Biochemist: The target is a putative collagen-binding domain-containing protein from Bacteroidota.

Target sequence: MASHKWYEWHPNGDVILGAGQGESLKTAVTTKSGDMALVYFSDNSDGRVKNVLNKDAKAYWFYPRNGKKEEVPSFKENELKTLMPPLNWEDAILVLH

Starting minibinder: QSSSASEAEVRARAARYLMGFANLIVAKIESSDDDDDDDDDDEEFRKASREFRKNIRAALKQR

In silico complex, binder last:
């Protein structure tokens, strides 16, 4: 059956490590199934992101303002990377899938 | 005491707002292969995005 997929999301602070200074809010959610993660970056400061999904994950920056995407190198399972969002964006969401 | 919300509380609120936007983000990503953001259907996404960002900024002011 080709029904659309509706994901159930939960807060997951394990995805974002050391969420920066107080004004540099970063927060993360993962699907209940553990197959996707979103990390919100409220500004351009970098963040330490861990792939807590049970798989290697492709990654994109997603611009909430207009839906623009920029490709990010993939994360191996459990890989930790320091990432900085695109400089011209007001905020950004890192998508792991 | 008139303290702001803790960092943990602000992150939790932001996560809840992100959860409310998440499926629209996924739908946009899954439907966006080329130039599919030039229709009126984007208006609903843009409204949801503005509400999300508005709520985030409000949460940041409460710390």
């Amino acid at each position: 059956m080709a029904s659309h997929k509706w994901y159930e999301w939960h807060p997951n602070g394990d995805v974002i490590l050391g969420a920066g200074q107080g004004e540099s809010l970063k927060t993360a959610v993962t699907t209940k199934s553990g197959d996707m993660a979103l990390v919100y970056f409220s500004d351009n400061s970098d963040g330490r992101v861990k792939n807590v999904l049970n798989k290697d994950a492709k990654a994109y920056w997603f611009y909430p303002r207009n839906g623009k995407k920029e490709e990010v190198p993939s994360f191996k399972e459990n890989e930790l990377k320091t990432l900085m969002p695109p400089l011209n964006w007001e905020d950004a969401i890192l998508v792991l899938h | 005491q008139s303290s702001s919300a803790s960092e943990a509380e602000v992150r939790a609120r932001a996560a809840r707002y992100l959860m409310g936007f998440a499926n629209l983000i996924v739908a946009k990503i899954e439907s966006s292969d080329d130039d599919d953001d030039d229709d009126d259907d984007d208006e609903e996404f843009r409204k949801a995005s503005r509400e999300f960002r508005k709520n985030i900024r409000a949460a940041l002011k409460q710390r």

Structural biologist: The structures and binding changes here are all computed predictions, not measurements.

Biochemist: What does Y17L/S31A do in the binder's first helix?

Structural biologist: Neither original residue steadily touches the target, and predicted binding is essentially unchanged. The replacements make no steady contact either.

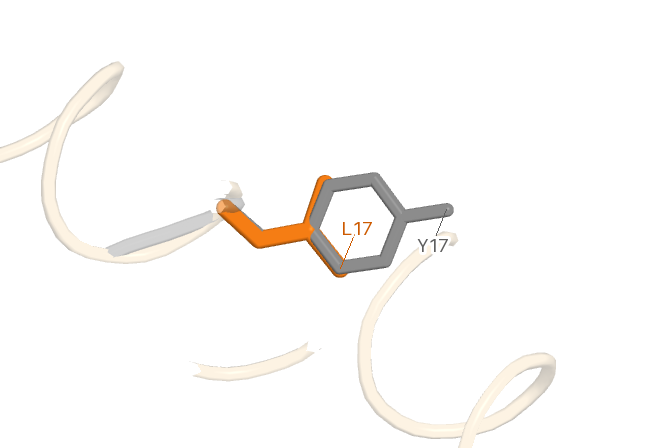
Y17L, old side chain gray and new orange, with no target residue (otherwise blue) near enough to draw. In every panel, a dashed line is a polar contact in that particular model; the description keeps to bonds found in a majority of the models.

Biochemist: And F52L/R53D, in the second helix? F52 rests on target Y40, while R53 touches target R65 and pairs with E90.

Structural biologist: Computed binding holds level. Leucine still reaches Y40, and aspartate pairs with R65 but approaches the target's negative D91. One salt bridge may substitute for another.

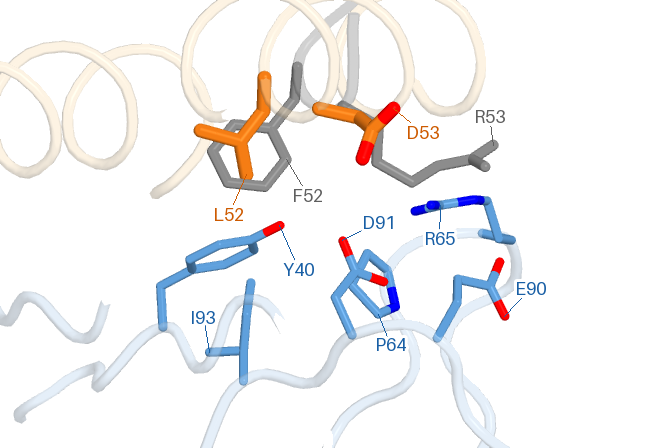
F52L/R53D with target Y40, R65, E90 and D91.

Biochemist: A22V/L60M changes one residue per helix, touching target W9 and L25 respectively.

Structural biologist: The predicted effect is neutral. Valine adds target L38 and methionine adds S42, but binder N23 loses its hydrogen bonds, perhaps cancelling the extra packing.

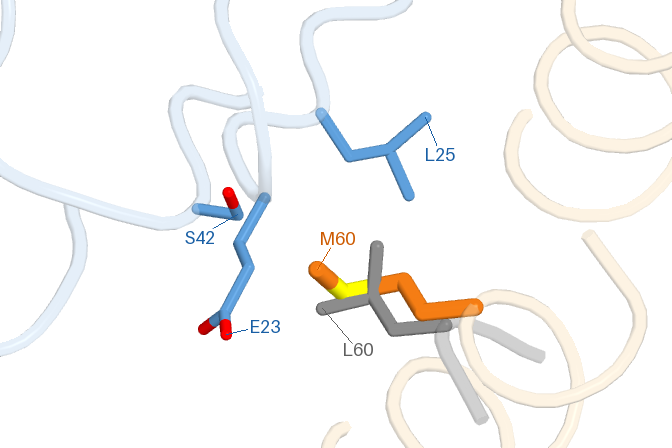
L60M with target E23, L25 and S42.

Biochemist: What about S2N/E7S/D42E, spanning the opening loop and both helices? Only E7 grazes the target, at G20.

Structural biologist: Predicted affinity stays about the same. None of the replacements holds a contact, so these positions probably matter little.

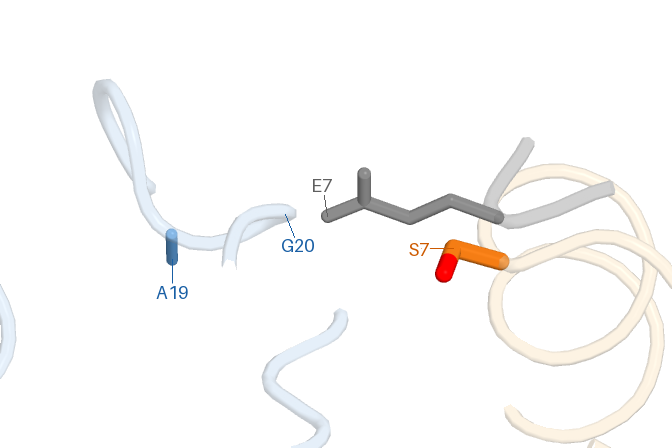
E7S with target A19 and G20.

Biochemist: Take R11K/A15L/A22K in the first helix. R11 meets target A19, L25 and T27; the alanines touch target P11 and W9.

Structural biologist: That design comes out behind in the prediction. K11 only brushes T27, L15 adds T27, and K22 stays on W9. Losing arginine's contacts or putting charge against a hydrophobic surface could be responsible.

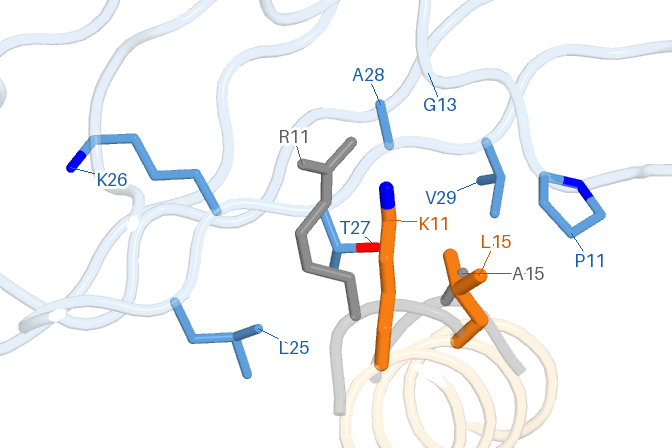
R11K/A15L with target P11, L25 and T27.

Biochemist: How about L18A/F52H/R53P? First-helix L18 lies against target V29, L38 and I93, the others against Y40, R65 and E90.

Structural biologist: Computed binding goes down sharply, and no reliable pose emerges. Alanine could leave a cavity and proline could disrupt the second helix, but the effects can't be separated.

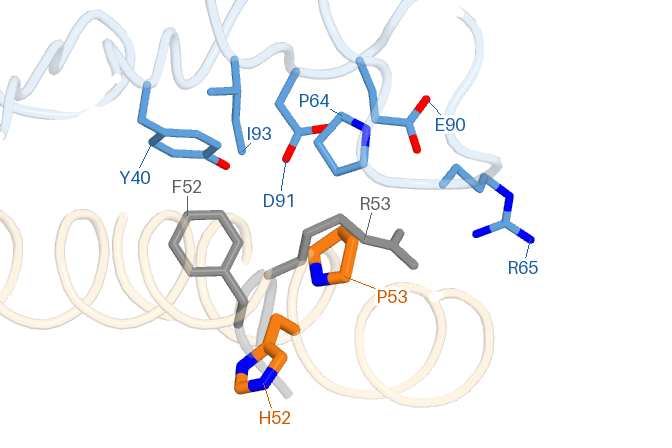
F52H/R53P with target Y40, R65 and E90.

Biochemist: And A15Y/N23F/F52I? A15 and F52 touch target P11 and Y40, while first-helix N23 hydrogen-bonds to target W9 and the Y7 backbone.

Structural biologist: Predicted binding is much weaker, with the binder's placement uncertain. Two new aromatic rings may crowd a closely fitting helix face.

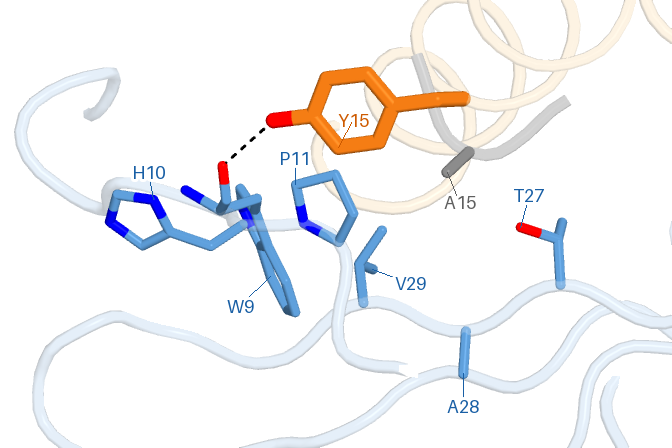
A15Y with target W9, P11 and T27.

Biochemist: In I25K/I29F/F52V, both first-helix isoleucines touch target F62, I29 also reaches K69 and V95, and F52 meets target Y40.

Structural biologist: The predicted effect is strongly negative, leaving no dependable contacts to read. Added charge and altered shapes plausibly spoil the hydrophobic fit.

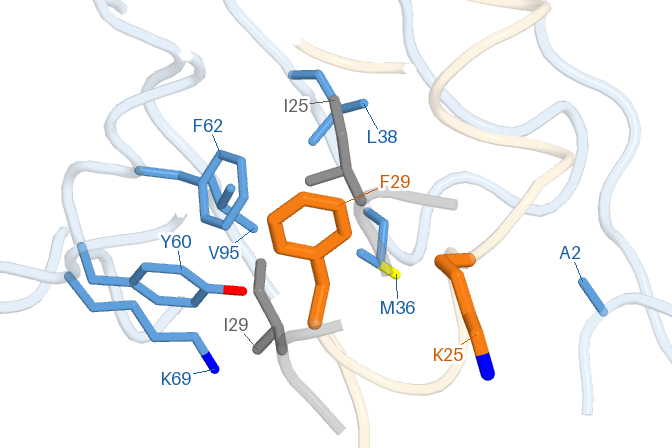
I25K/I29F with target F62, K69 and V95.

Biochemist: What does A22L/R63K do? A22 sits on target W9; the binder's terminal R63 touches target E23 and hydrogen-bonds to the G22 backbone.

Structural biologist: Predicted affinity decreases greatly. K63 lets go, and L22 adds target V29 and L38, while binder L18 loses L38 and N23 its hydrogen bonds. Valine was tolerated earlier despite that same N23 loss, so leucine's greater bulk or the loosened tail may matter more.

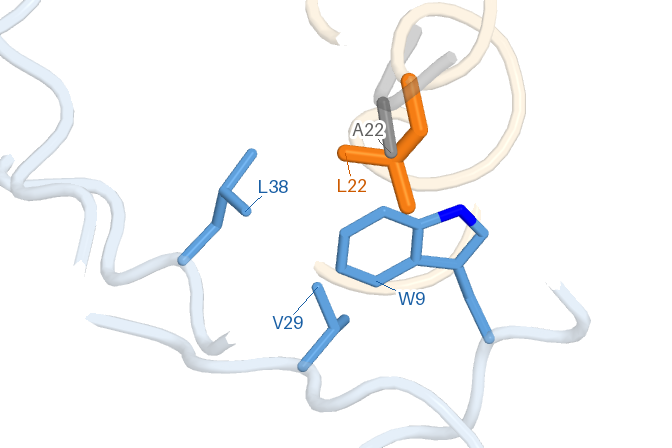
A22L with target W9, V29 and L38.

Biochemist: Consider L18I/S32Q/F52Y. L18 covers target V29, L38 and I93, first-helix S32 grazes target K69, and F52 meets target Y40.

Structural biologist: Computed binding goes down. Q32 hydrogen-bonds to the target's G67 backbone, but I18 trades L38 and I93 for T27 and Y40, and Y52 loses steady contact. Side-chain shape seems important here.

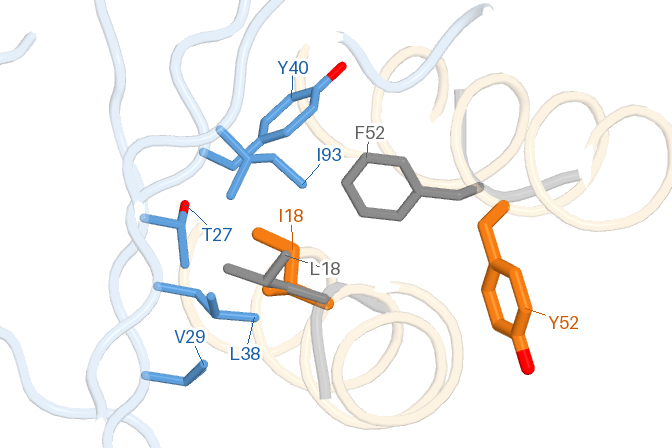
L18I/F52Y with target V29, L38, Y40 and I93.

Biochemist: And E7D/A14D/A22S/F45L? The first three touch target G20 (lightly), T27 and W9; second-helix F45 covers target F62, N66 and G67.

Structural biologist: Predicted binding is weaker. D7 has no steady contact, D14 adds target L25, S22 keeps W9, and L45 retains only N66. Lost aromatic packing or charge beside L25 could explain it.

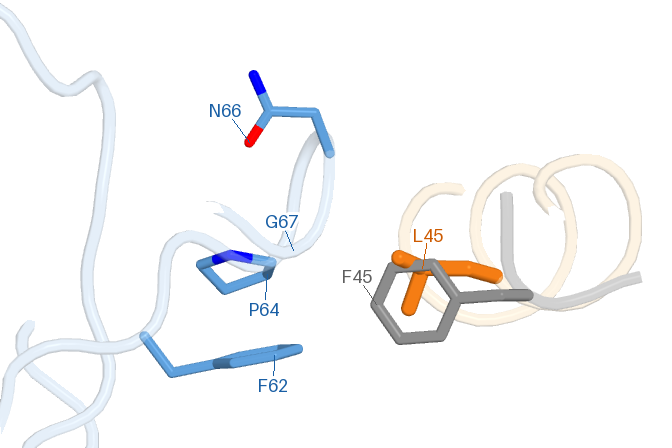
F45L with target F62, N66 and G67.

Biochemist: I25D/I56V changes one isoleucine per helix, against target F62 and Y40 respectively.

Structural biologist: It comes out far behind in the prediction, without a trustworthy pose. Both designs with a charge at binder position 25 fare badly, suggesting it needs a nonpolar residue, though neither isolates that edit.

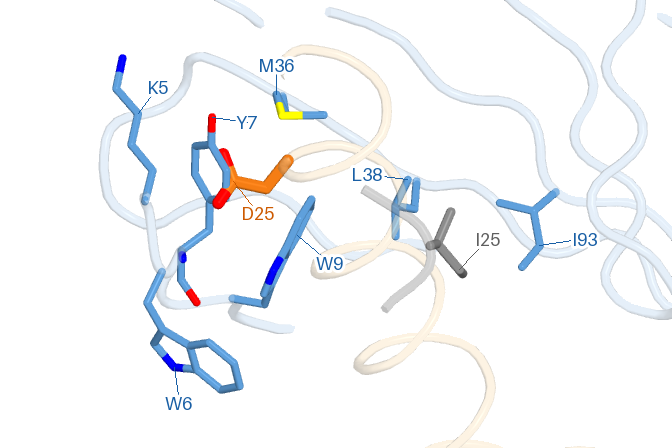
I25D overlaid on the baseline's pose, with target W9, M36, L38 and I93.

Biochemist: What about A22P/E30S/R53I/I56A? In the first helix, A22 touches target W9 and E30 skims Y7; in the second, R53 meets target R65 and E90, and I56 meets Y40.

Structural biologist: Predicted affinity decreases steeply. P22 adds target L38, S30 loses contact, and A56 keeps Y40. I53 touches target P64 and R65 without a salt bridge. Since R53 was replaceable earlier, proline straining the helix is a likelier cause.

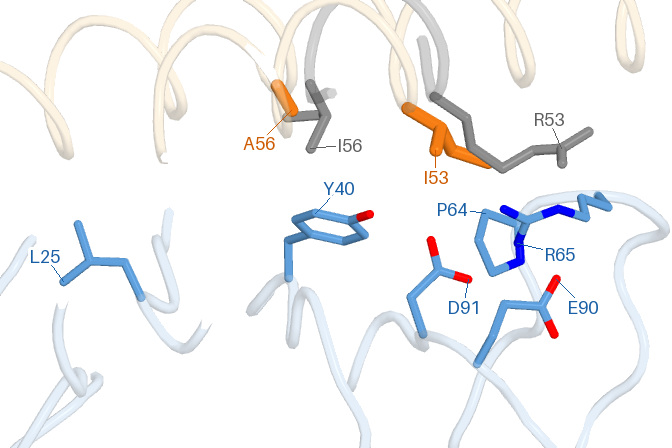
R53I/I56A with target Y40, P64, R65 and E90.

Biochemist: Then A14G/M19A/D40E/S49R? In the first helix, A14 touches target T27, and M19 target W9, H10, P11 and V29. In the second, D40 has no steady contact and S49 hydrogen-bonds to the target's P64 backbone.

Structural biologist: Computed binding goes up, and this replaces the starting design as the baseline. G14 skims target L25 and T27, A19 keeps only W9, and R49 lies along target P64 and R65, pairing with E90. That salt bridge may help, and smaller side chains may let the first helix settle closer, since binder A15 gains a backbone hydrogen bond to T27.

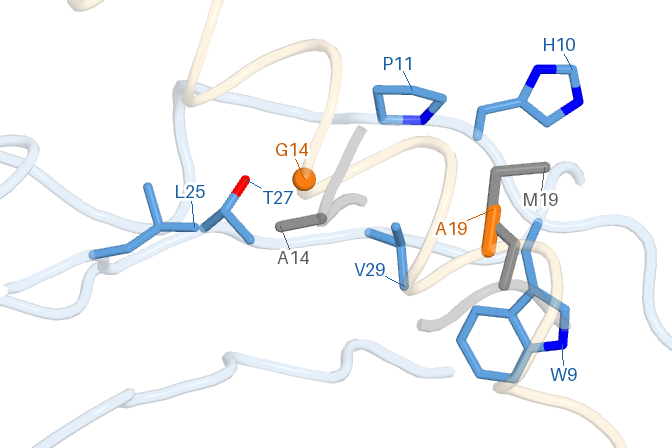
A14G/M19A with target W9, P11, T27 and V29.

Biochemist: On that baseline, what does D39R/R63Q do? Second-helix D39 has no steady partner, and R63 hydrogen-bonds to the target backbone at G22 and S24.

Structural biologist: The predicted effect is positive, so both edits carry forward. R39 holds no contact and Q63 merely grazes G22; the contacts don't explain the gain.

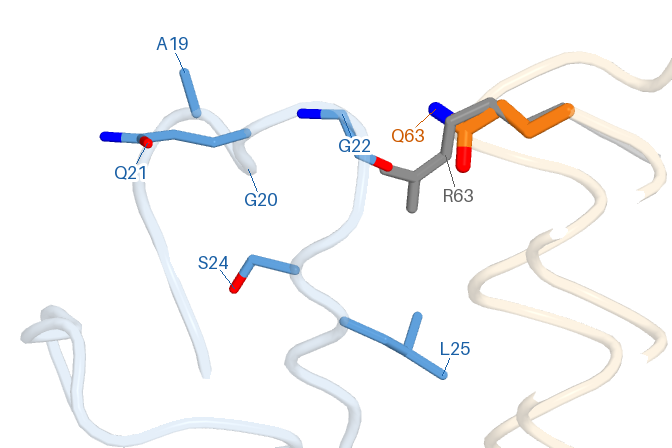
R63Q with target G22 and S24.

Biochemist: How about V10Y/R11Y/N23F, in the first helix? V10 brushes target L25. R11 hydrogen-bonds to target I16, K26 and T27, and N23 to target Y7 and W9.

Structural biologist: Predicted binding is far weaker than the baseline's. The tyrosines bond to the target backbone at G22 and A19, and F23 leans on target K5 and W6. The original hydrogen bonds vanish and binder L18, I56 and L60 lose some packing, suggesting the rings unseat the helices.

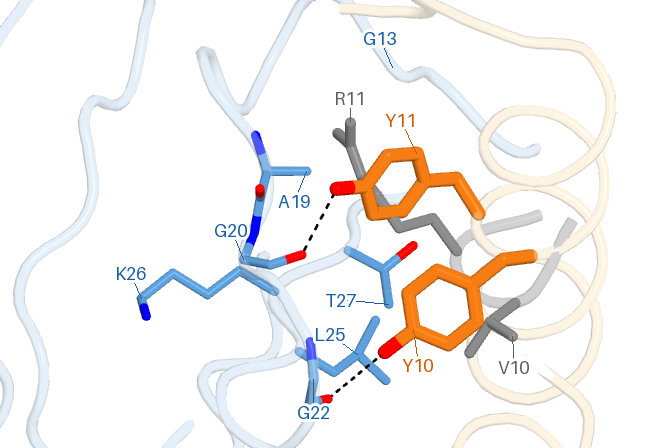
V10Y/R11Y with target A19, G22, L25 and T27.

Biochemist: And A5L/A12L/R16E? A5 in the opening loop and A12 in the first helix lack steady contacts; nearby R16 grazes target P11.

Structural biologist: Predicted affinity increases, and the edits join the baseline. L12 now rests on P11, L5 stays free, and E16 still only grazes P11. The added nonpolar contact may contribute, though it isn't tested alone.

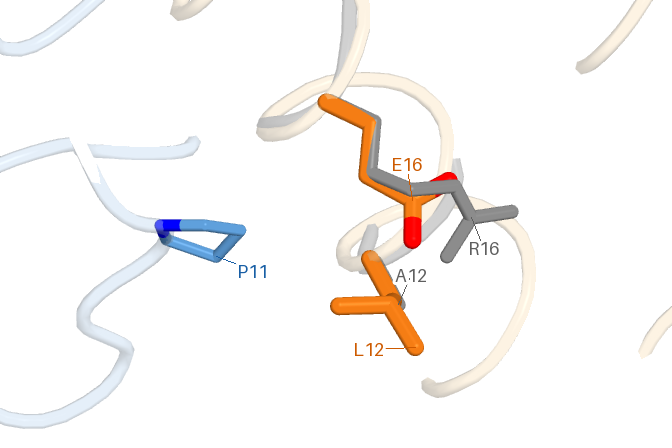
A12L/R16E with target P11.

Biochemist: Which design is best overall?

Structural biologist: The one carrying A5L/A12L/A14G/R16E/M19A/D39R/D40E/S49R/R63Q, with a confidently modelled interface and far stronger predicted binding than the start.

Final sequence: QSSSLSEAEVRLRGAEYLAGFANLIVAKIESSDDDDDDREDDEEFRKARREFRKNIRAALKQQ

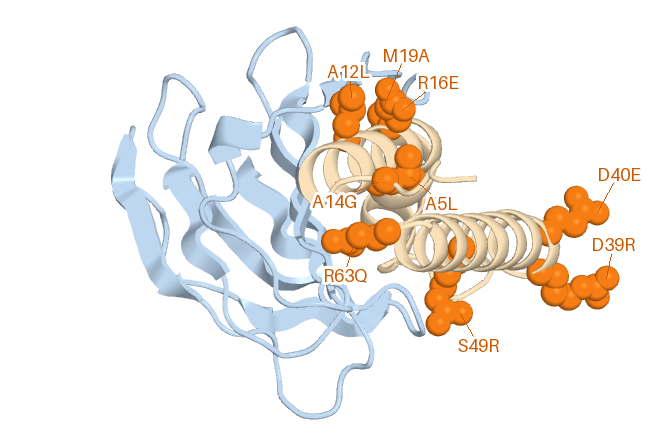
The final complex, target pale blue and binder pale orange, with side chains changed from the start as orange spheres.

Biochemist: So what does this target want from a binder?

Structural biologist: The predictions favor hydrophobic side chains across its strands: binder L18 on target V29 and L38, binder I25, I29 and F45 around target F62, and binder F52 and I56 on target Y40. Small residues suit binder positions 14, 15, 19 and 22, with L12 covering target P11. Around that core, binder R11 and N23 supply hydrogen bonds, while R49 and R53 meet the target's acidic E90 and D91 loop.

They disfavor charge at binder position 25, long side chains or proline at 22, aromatic rings at 11, 15 or 23, and trimming L18 or F45. Because the edits come in groups, each of these preferences remains an inference.